Engineer: The target is a Lactobacillaceae ATP-dependent RecD2 DNA helicase OB-fold domain-containing protein: MTGVVKRVTFADGFFRILEVMVLTTDLPWSQPMITVTGPVGTVSEGQVYRFVGYLTTNRRYGAQMVARFSEAVAN

The starting binder is an antibody Fv, numbered sequentially along each chain: VH: QVQLQESGPGLVKPSETLSLTCTVSGYSITGIYTYNWIRQPFGKGLEWMGYILLETIIKFNPSLKNRVTISRDTSKNQFSLKLSSVTAADTAVYYCARIDVFTERQYWGQGTTVTVSS VL: DIQMTQSPSSLSASVGDRVTITCRASQDISNFLNWYQQKPGKAPKLLIYYADTLQSGVPSRFSGSGSGTDYTFTISSLQPEDIATYFCQQGYNSPFTFGGGTKLEIK

In silico complex, binder last:
Amino acid sequence: MTGVVKRVTFADGFFRILEVMVLTTDLPWSQPMITVTGPVGTVSEGQVYRFVGYLTTNRRYGAQMVARFSEAVAN
Amino acid sequence: QVQLQESGPGLVKPSETLSLTCTVSGYSITGIYTYNWIRQPFGKGLEWMGYILLETIIKFNPSLKNRVTISRDTSKNQFSLKLSSVTAADTAVYYCARIDVFTERQYWGQGTTVTVSS
Amino acid sequence: DIQMTQSPSSLSASVGDRVTITCRASQDISNFLNWYQQKPGKAPKLLIYYADTLQSGVPSRFSGSGSGTDYTFTISSLQPEDIATYFCQQGYNSPFTFGGGTKLEIK
Repeated sequence: MTGVVKRVTFADGFFRILEVMVLTTDLPWSQPMITVTGPVGTVSEGQVYRFVGYLTTNRRYGAQMVARFSEAVAN
Repeated sequence: QVQLQESGPGLVKPSETLSLTCTVSGYSITGIYTYNWIRQPFGKGLEWMGYILLETIIKFNPSLKNRVTISRDTSKNQFSLKLSSVTAADTAVYYCARIDVFTERQYWGQGTTVTVSS
Repeated sequence: DIQMTQSPSSLSASVGDRVTITCRASQDISNFLNWYQQKPGKAPKLLIYYADTLQSGVPSRFSGSGSGTDYTFTISSLQPEDIATYFCQQGYNSPFTFGGGTKLEIK
């Protein structure tokens, strides 16, 4: 999944919770925004990243992408 | 409206385990929250003790030297603190807090005083 | 651990004064900096998060600024109800350490 980091809502070490505007994805996800969680490290708001991981759904948290990896994508 | 309330013994003997429960009431919840324990010795600063995030991610303050355990009972809307091998230095007001990751809204308990005394 | 050095430790000012409190982190915390107000016998109340964002319902006389390691909290015009102890806290890396606090008194 590739998207624009709109907001970093939580940080602890390498762990992040992000609000991401979806640009392209092969996940079964049709909404414009997705929550990304995981040890993706430092990311900059407004920048484009590729995230690798899987989609999960929880009654309490809703749907989110659990990412193991992120990398910056050149604009 | 969300309310948090700490409960547990106000007096604990040295070398024993301090045990507190935070009950979360009012609002039924969809969202991502951290469930935190924070303490404050009288007339002193605040010390973050640990959190639970996403039911499975648990972190503790290393200064507590593995004496701390935090757990959650979702069926009772409760989360708990255990602090083992207490001394007089553990005498403090103990707060529980729930923090909404997206809005940054924080709900704190009123605090409970725990005294460690022989 | 990230150390938070807060100054001053106490401050006395008159109603209407501009009040400034500073926090320095021992490393870059990327604006993950909270400011709290605590009145005697009460839990801390979050005023500002992410260095400069006011929490909903917080009066506009409160503000925050800074970046990197150096952060500032300002009350533009001190009111009687602002008597409290103020704390900063970094939210960048656990343990989420607090500053030592600033006790604010009215002359």

Where does it sit?

Analyst: Every structure and binding outcome here is computed, not measured. The binder covers the target's strands around F10, D12, F15 and I17, and its heavy chain also reaches target R60 and Y61.

Engineer: Heavy G31 and light N93 hydrogen-bond to the backbones of target R60 and G13, respectively. Would you expect heavy G31→Y/light N93→D to loosen the hold?

Analyst: Yes, the predicted hold is far looser. No reliable pose emerges, so contacts cannot tell us why. The starting design stays.

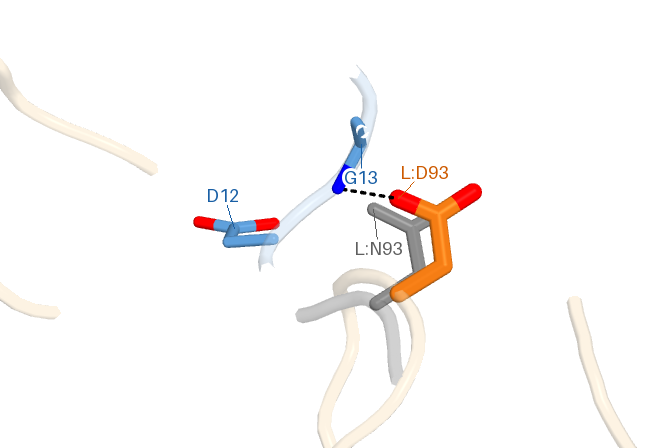
Light N93→D near target D12 and G13, with the old side chain gray, the new one orange and target residues blue. Only one of the repeated predictions is pictured each time, with dashes for its possible hydrogen bonds; the discussion ignores those that don't recur across predictions.

Engineer: Heavy E104 only grazes target R7 and T9. Does heavy E104→R/light N93→D make the binder stick better?

Analyst: Yes, predicted binding improves, and both substitutions carry forward. Heavy R104 grazes target T9 and F10, and heavy F102 gains target I17. Light D93 keeps the backbone bond despite sitting near negatively charged target D12. Neither earns sole credit, but the earlier loss now points to heavy Y31, perhaps through its bulk.

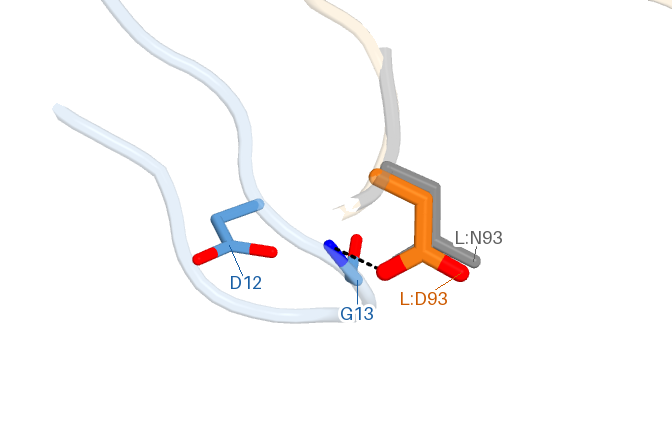
Light N93→D beside target D12 and G13.

Engineer: Light F32 rests against target V8 and A11, and light F96 against target D12. Predict the outcome of light F32→W/light F96→H on complex formation.

Analyst: It is predicted to be disfavoured. Light W32 adds target T9 and F10, and light H96 hydrogen-bonds to target D12, but heavy V101 loses target T9. The larger ring may disturb the fit, though either substitution could be responsible.

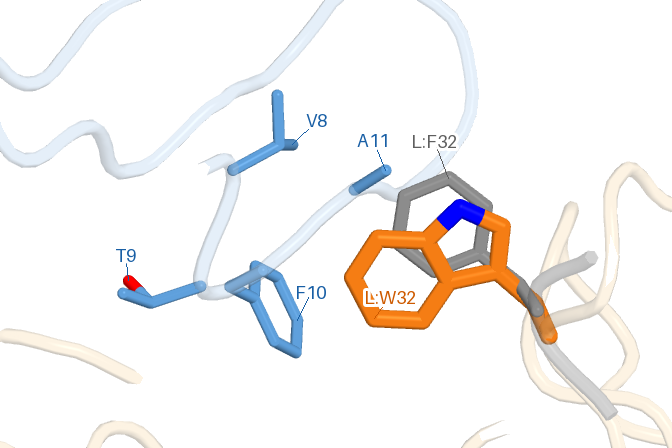
Light F32→W with target V8, T9, F10 and A11.

Engineer: Heavy I29 has no stable target contact. Would ordering heavy I29→D give me a better binder?

Analyst: No, an equivalent one is predicted, so isoleucine stays. Aspartate forms a salt bridge with target R60, but heavy T30 loses its contacts with target R59, R60 and Y61, which may cancel the gain.

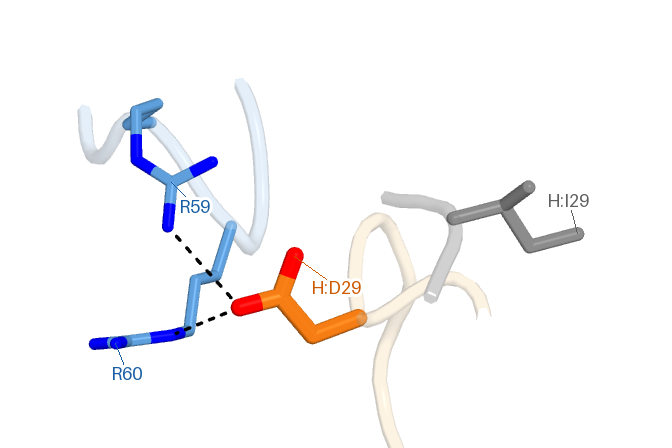
Heavy I29→D near target R59 and R60, with the old binder laid onto the new pose.

Engineer: Back to the ring against target V8 and A11: does light F32→V bind more tightly than the best design so far?

Analyst: No, far less tightly in the prediction. Valine makes no lasting target contact, and heavy V101 loses target T9. The new side chain is probably too short to reach the strand.

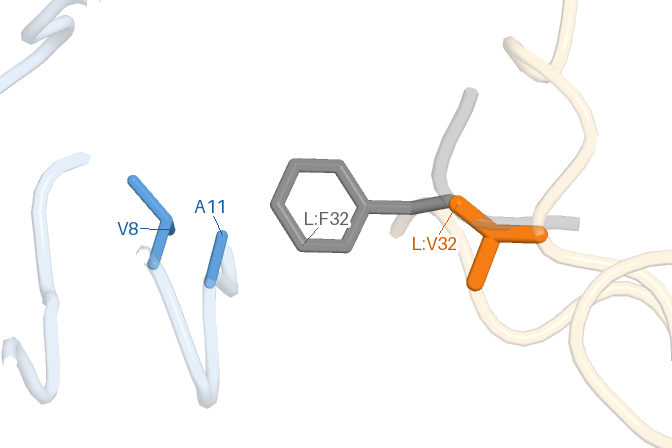
Light F32→V with target V8 and A11.

Engineer: Heavy G31 bonds backbone to backbone with target R60, and heavy I57 touches target F15. Would you expect heavy G31→T/heavy I57→Y to loosen the hold?

Analyst: No, the modelled hold tightens, and both are kept. Both contacts persist, while heavy I32 shifts from target Y61 to I17, heavy T30 loses target R60, and heavy V101 loses target T9. An aromatic partner may suit target F15, or threonine may settle its loop; this design cannot separate them.

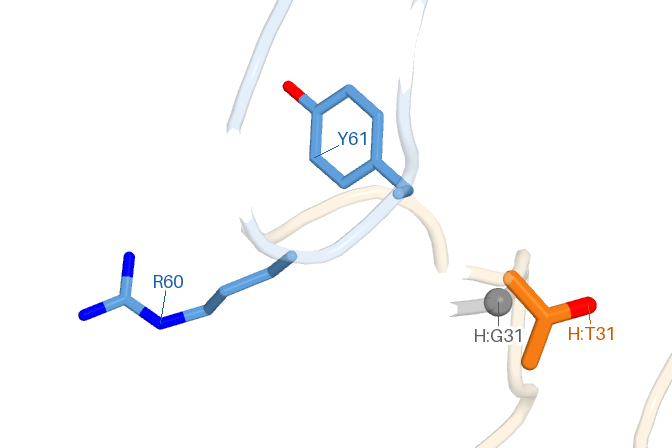
Heavy G31→T with target R60 and Y61.

Engineer: Light Y49 brushes target R7, and light Y50 brushes target E45. Does light Y49→N/light Y50→N improve binding?

Analyst: No, predicted binding stays roughly where it was, and the tyrosines remain. Neither asparagine holds a target contact, while heavy R104 gains a bond to target T9's backbone. Those peripheral rings probably contribute little.

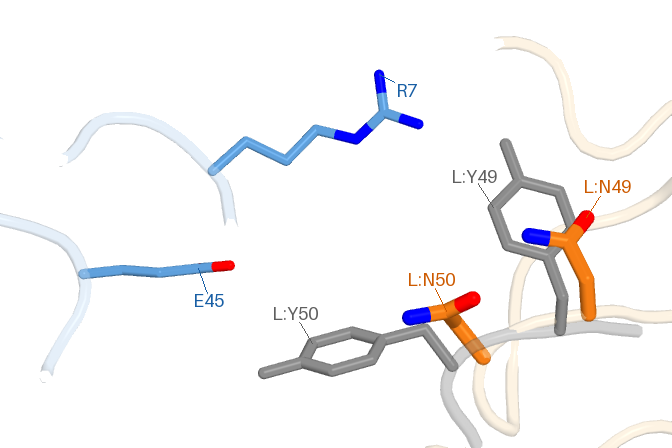
Light Y49→N/light Y50→N with target R7 and E45.

Engineer: Heavy L54 lies against target Y61. What does heavy L54→W do to complex formation?

Analyst: It is predicted to be disfavoured. Tryptophan touches target F15, T37 and Y61, but neighbouring heavy L53 loses target F10 and I17. Despite gains elsewhere, the bulk seems to displace more valuable hydrophobic packing.

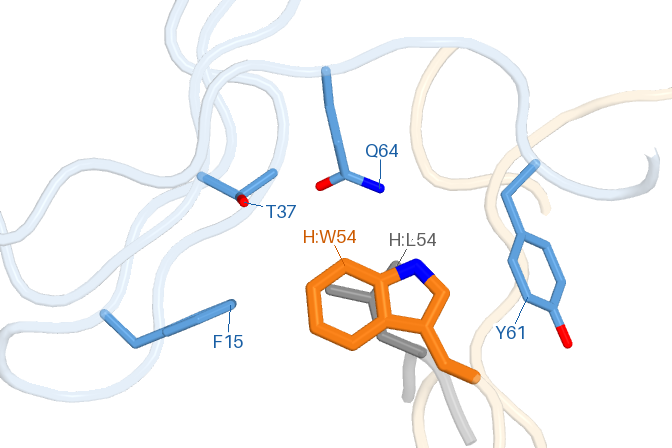
Heavy L54→W with target F15, T37, Y61 and Q64.

Engineer: Heavy F102 bonds through its backbone to target R7 and covers target T9, I17, E19 and T35. Light D93 bonds to target G13. Would ordering heavy F102→G/light D93→E give me a better binder?

Analyst: No, a far worse one is predicted. Glycine keeps the backbone bond but none of the ring's packing, and glutamate touches target G13 without the hydrogen bond. Both losses could matter.

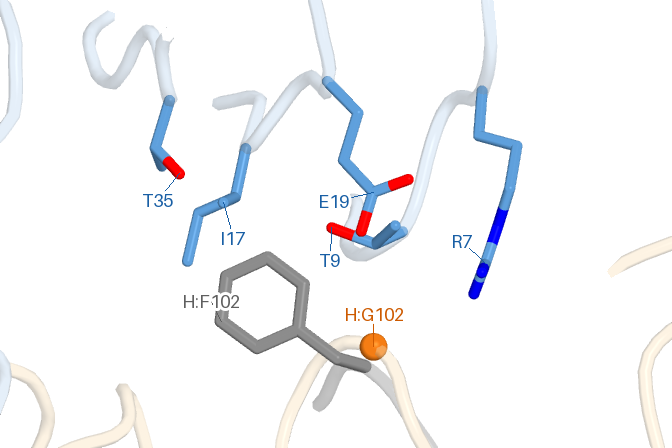
Heavy F102→G with target R7, T9, I17, E19 and T35.

Engineer: Heavy R104 now skims target R7, T9 and F10. Does heavy R104→Y bind more tightly than the best design so far?

Analyst: Yes, tighter binding is predicted, and it carries forward. Tyrosine hydrogen-bonds to target T9's backbone, and light F32 gains target F10. A rigid, neutral side chain may engage this strand more steadily than flexible arginine does.

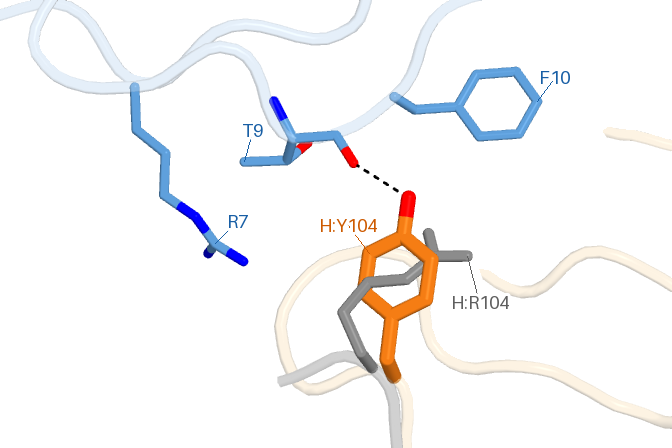
Heavy R104→Y with target R7, T9 and F10.

Engineer: Would you expect heavy F102→T, replacing the ring over target T9, I17, E19 and T35, to loosen the hold?

Analyst: Yes, the computed hold loosens. Threonine retains only the backbone bond to target R7, and is probably too small to cover that patch. Light Y92 also loses a backbone bond with target G13.

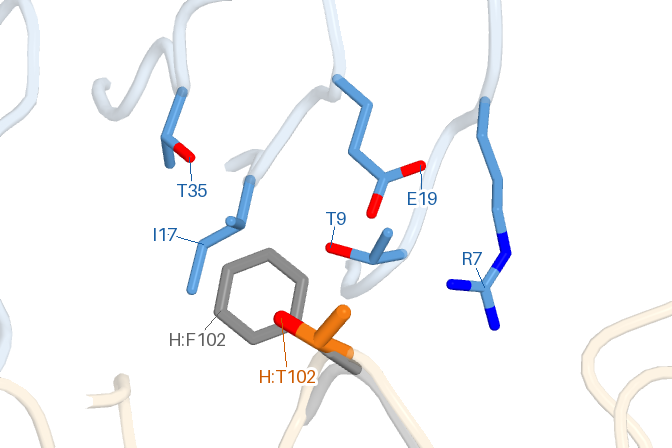
Heavy F102→T with target R7, T9, I17, E19 and T35.

Engineer: Does heavy L54→M, at the contact with target Y61, make the binder stick better?

Analyst: No, predicted binding is about the same, so leucine stays. Methionine, similarly sized and hydrophobic, keeps that contact. Light Y92 loses its bond here too, suggesting that bond matters little.

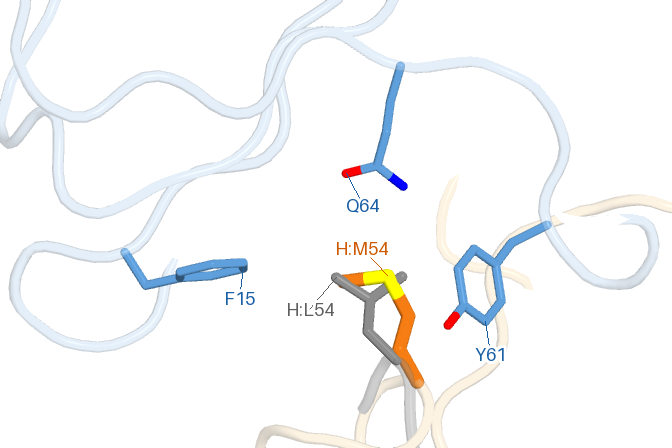
Heavy L54→M with target F15, Y61 and Q64.

Engineer: Heavy F102→L replaces the ring on target T9, I17, E19 and T35 with a branched hydrophobic group. Predict its effect on complex formation.

Analyst: Formation is predicted to be disfavoured. Leucine keeps the bond to target R7 but lies against only T9, and heavy E55 loses target Y61. Hydrophobicity alone apparently cannot replace a broad, flat ring.

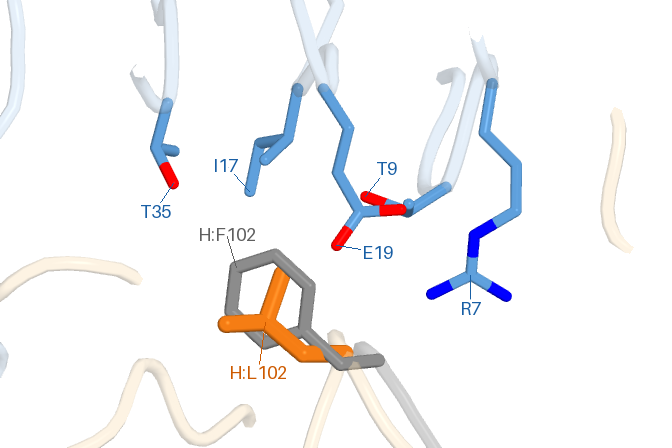
Heavy F102→L with target R7, T9, I17, E19 and T35.

Engineer: Heavy T30 bonds to target R59's backbone and, like heavy L54, touches target Y61. Would ordering heavy T30→S/heavy L54→E give me a better binder?

Analyst: No, the prediction is far worse. Serine bonds to target R60's backbone, and glutamate forms a salt bridge with that arginine. However, heavy T31 loses its backbone bond, and heavy E55 loses its own bridge to target R60 and its hydrogen bond to target Y61. The adjacent glutamates may compete, though serine could share the blame.

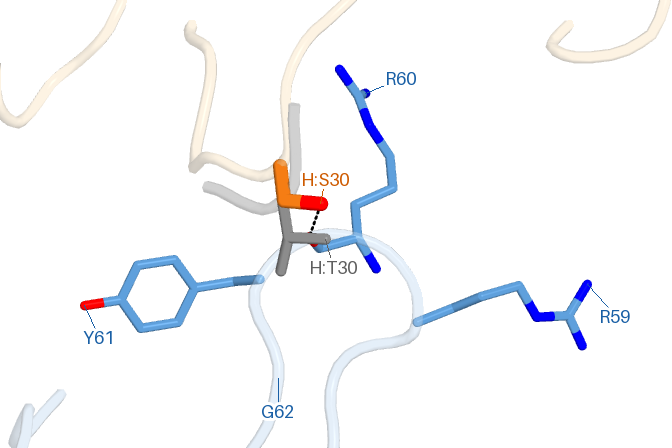
Heavy T30→S with target R59, R60, Y61 and G62.

Engineer: Heavy Y57 leans on target F15. Does heavy Y57→F bind more tightly than the best design so far?

Analyst: No, about as tightly in the prediction, so tyrosine stays. Phenylalanine makes the same contact, suggesting the hydroxyl is dispensable.

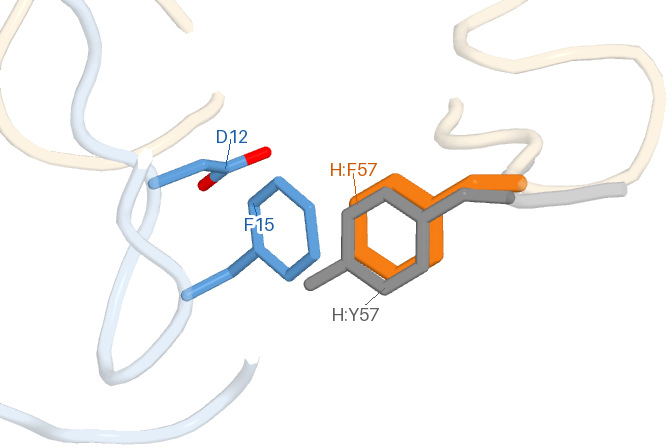
Heavy Y57→F with target D12 and F15.

Engineer: Would you expect heavy F102→G alone, removing the side chain over target T9, I17, E19 and T35, to loosen the hold?

Analyst: Yes, it is predicted to loosen. Glycine keeps only the backbone bond to target R7, and gains elsewhere, including a salt bridge from heavy K59 to target D12, apparently cannot compensate. The drop is smaller than when paired with light D93→E, but heavy position 104 also differs between those designs.

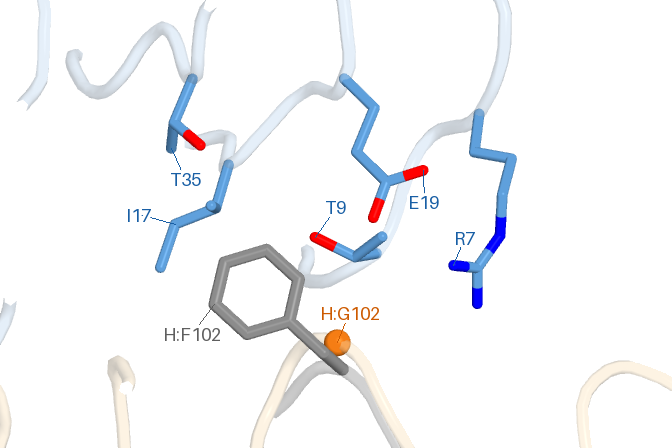
Heavy F102→G with target R7, T9, I17, E19 and T35.

Engineer: Which design is best overall?

Analyst: Heavy G31→T/heavy I57→Y/heavy E104→Y/light N93→D, with a confidently modelled interface and far better predicted binding than the start: VH: QVQLQESGPGLVKPSETLSLTCTVSGYSITTIYTYNWIRQPFGKGLEWMGYILLETYIKFNPSLKNRVTISRDTSKNQFSLKLSSVTAADTAVYYCARIDVFTYRQYWGQGTTVTVSS VL: DIQMTQSPSSLSASVGDRVTITCRASQDISNFLNWYQQKPGKAPKLLIYYADTLQSGVPSRFSGSGSGTDYTFTISSLQPEDIATYFCQQGYDSPFTFGGGTKLEIK

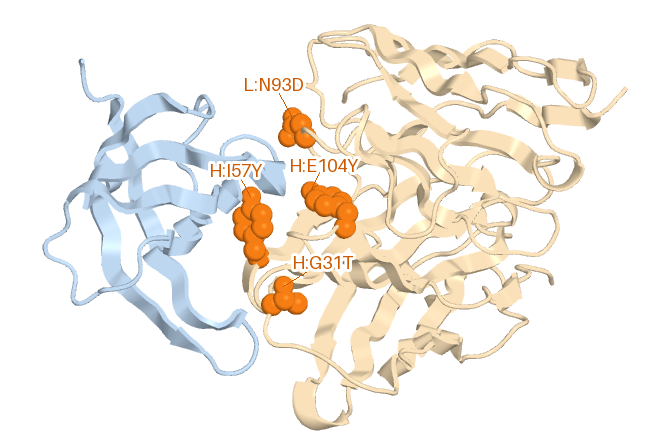
The final complex, with the target pale blue, the binder pale orange and side chains differing from the start as orange spheres.

Engineer: What does this target want from a binder?

Analyst: The predictions favour aromatic rings along its strands: heavy F102 over target T9, I17, E19 and T35, light F32 against target V8, F10 and A11, and heavy Y104 bonding to target T9's backbone. Tyrosine or phenylalanine serves at heavy 57, against target F15.

They also favour a medium hydrophobic side chain at heavy 54, leaving heavy L53 on target F10, F15 and I17. Polar contacts complete the site: heavy T31 and E55 with target R60, light S94 with target D12, and light D93 with target G13.

They argue against shrinking heavy F102 or light F32 and against tryptophan at heavy 54. Less certainly, since these come from paired substitutions, avoid tyrosine at heavy 31 and glutamate at heavy 54. Judge each new contact alongside those it displaces.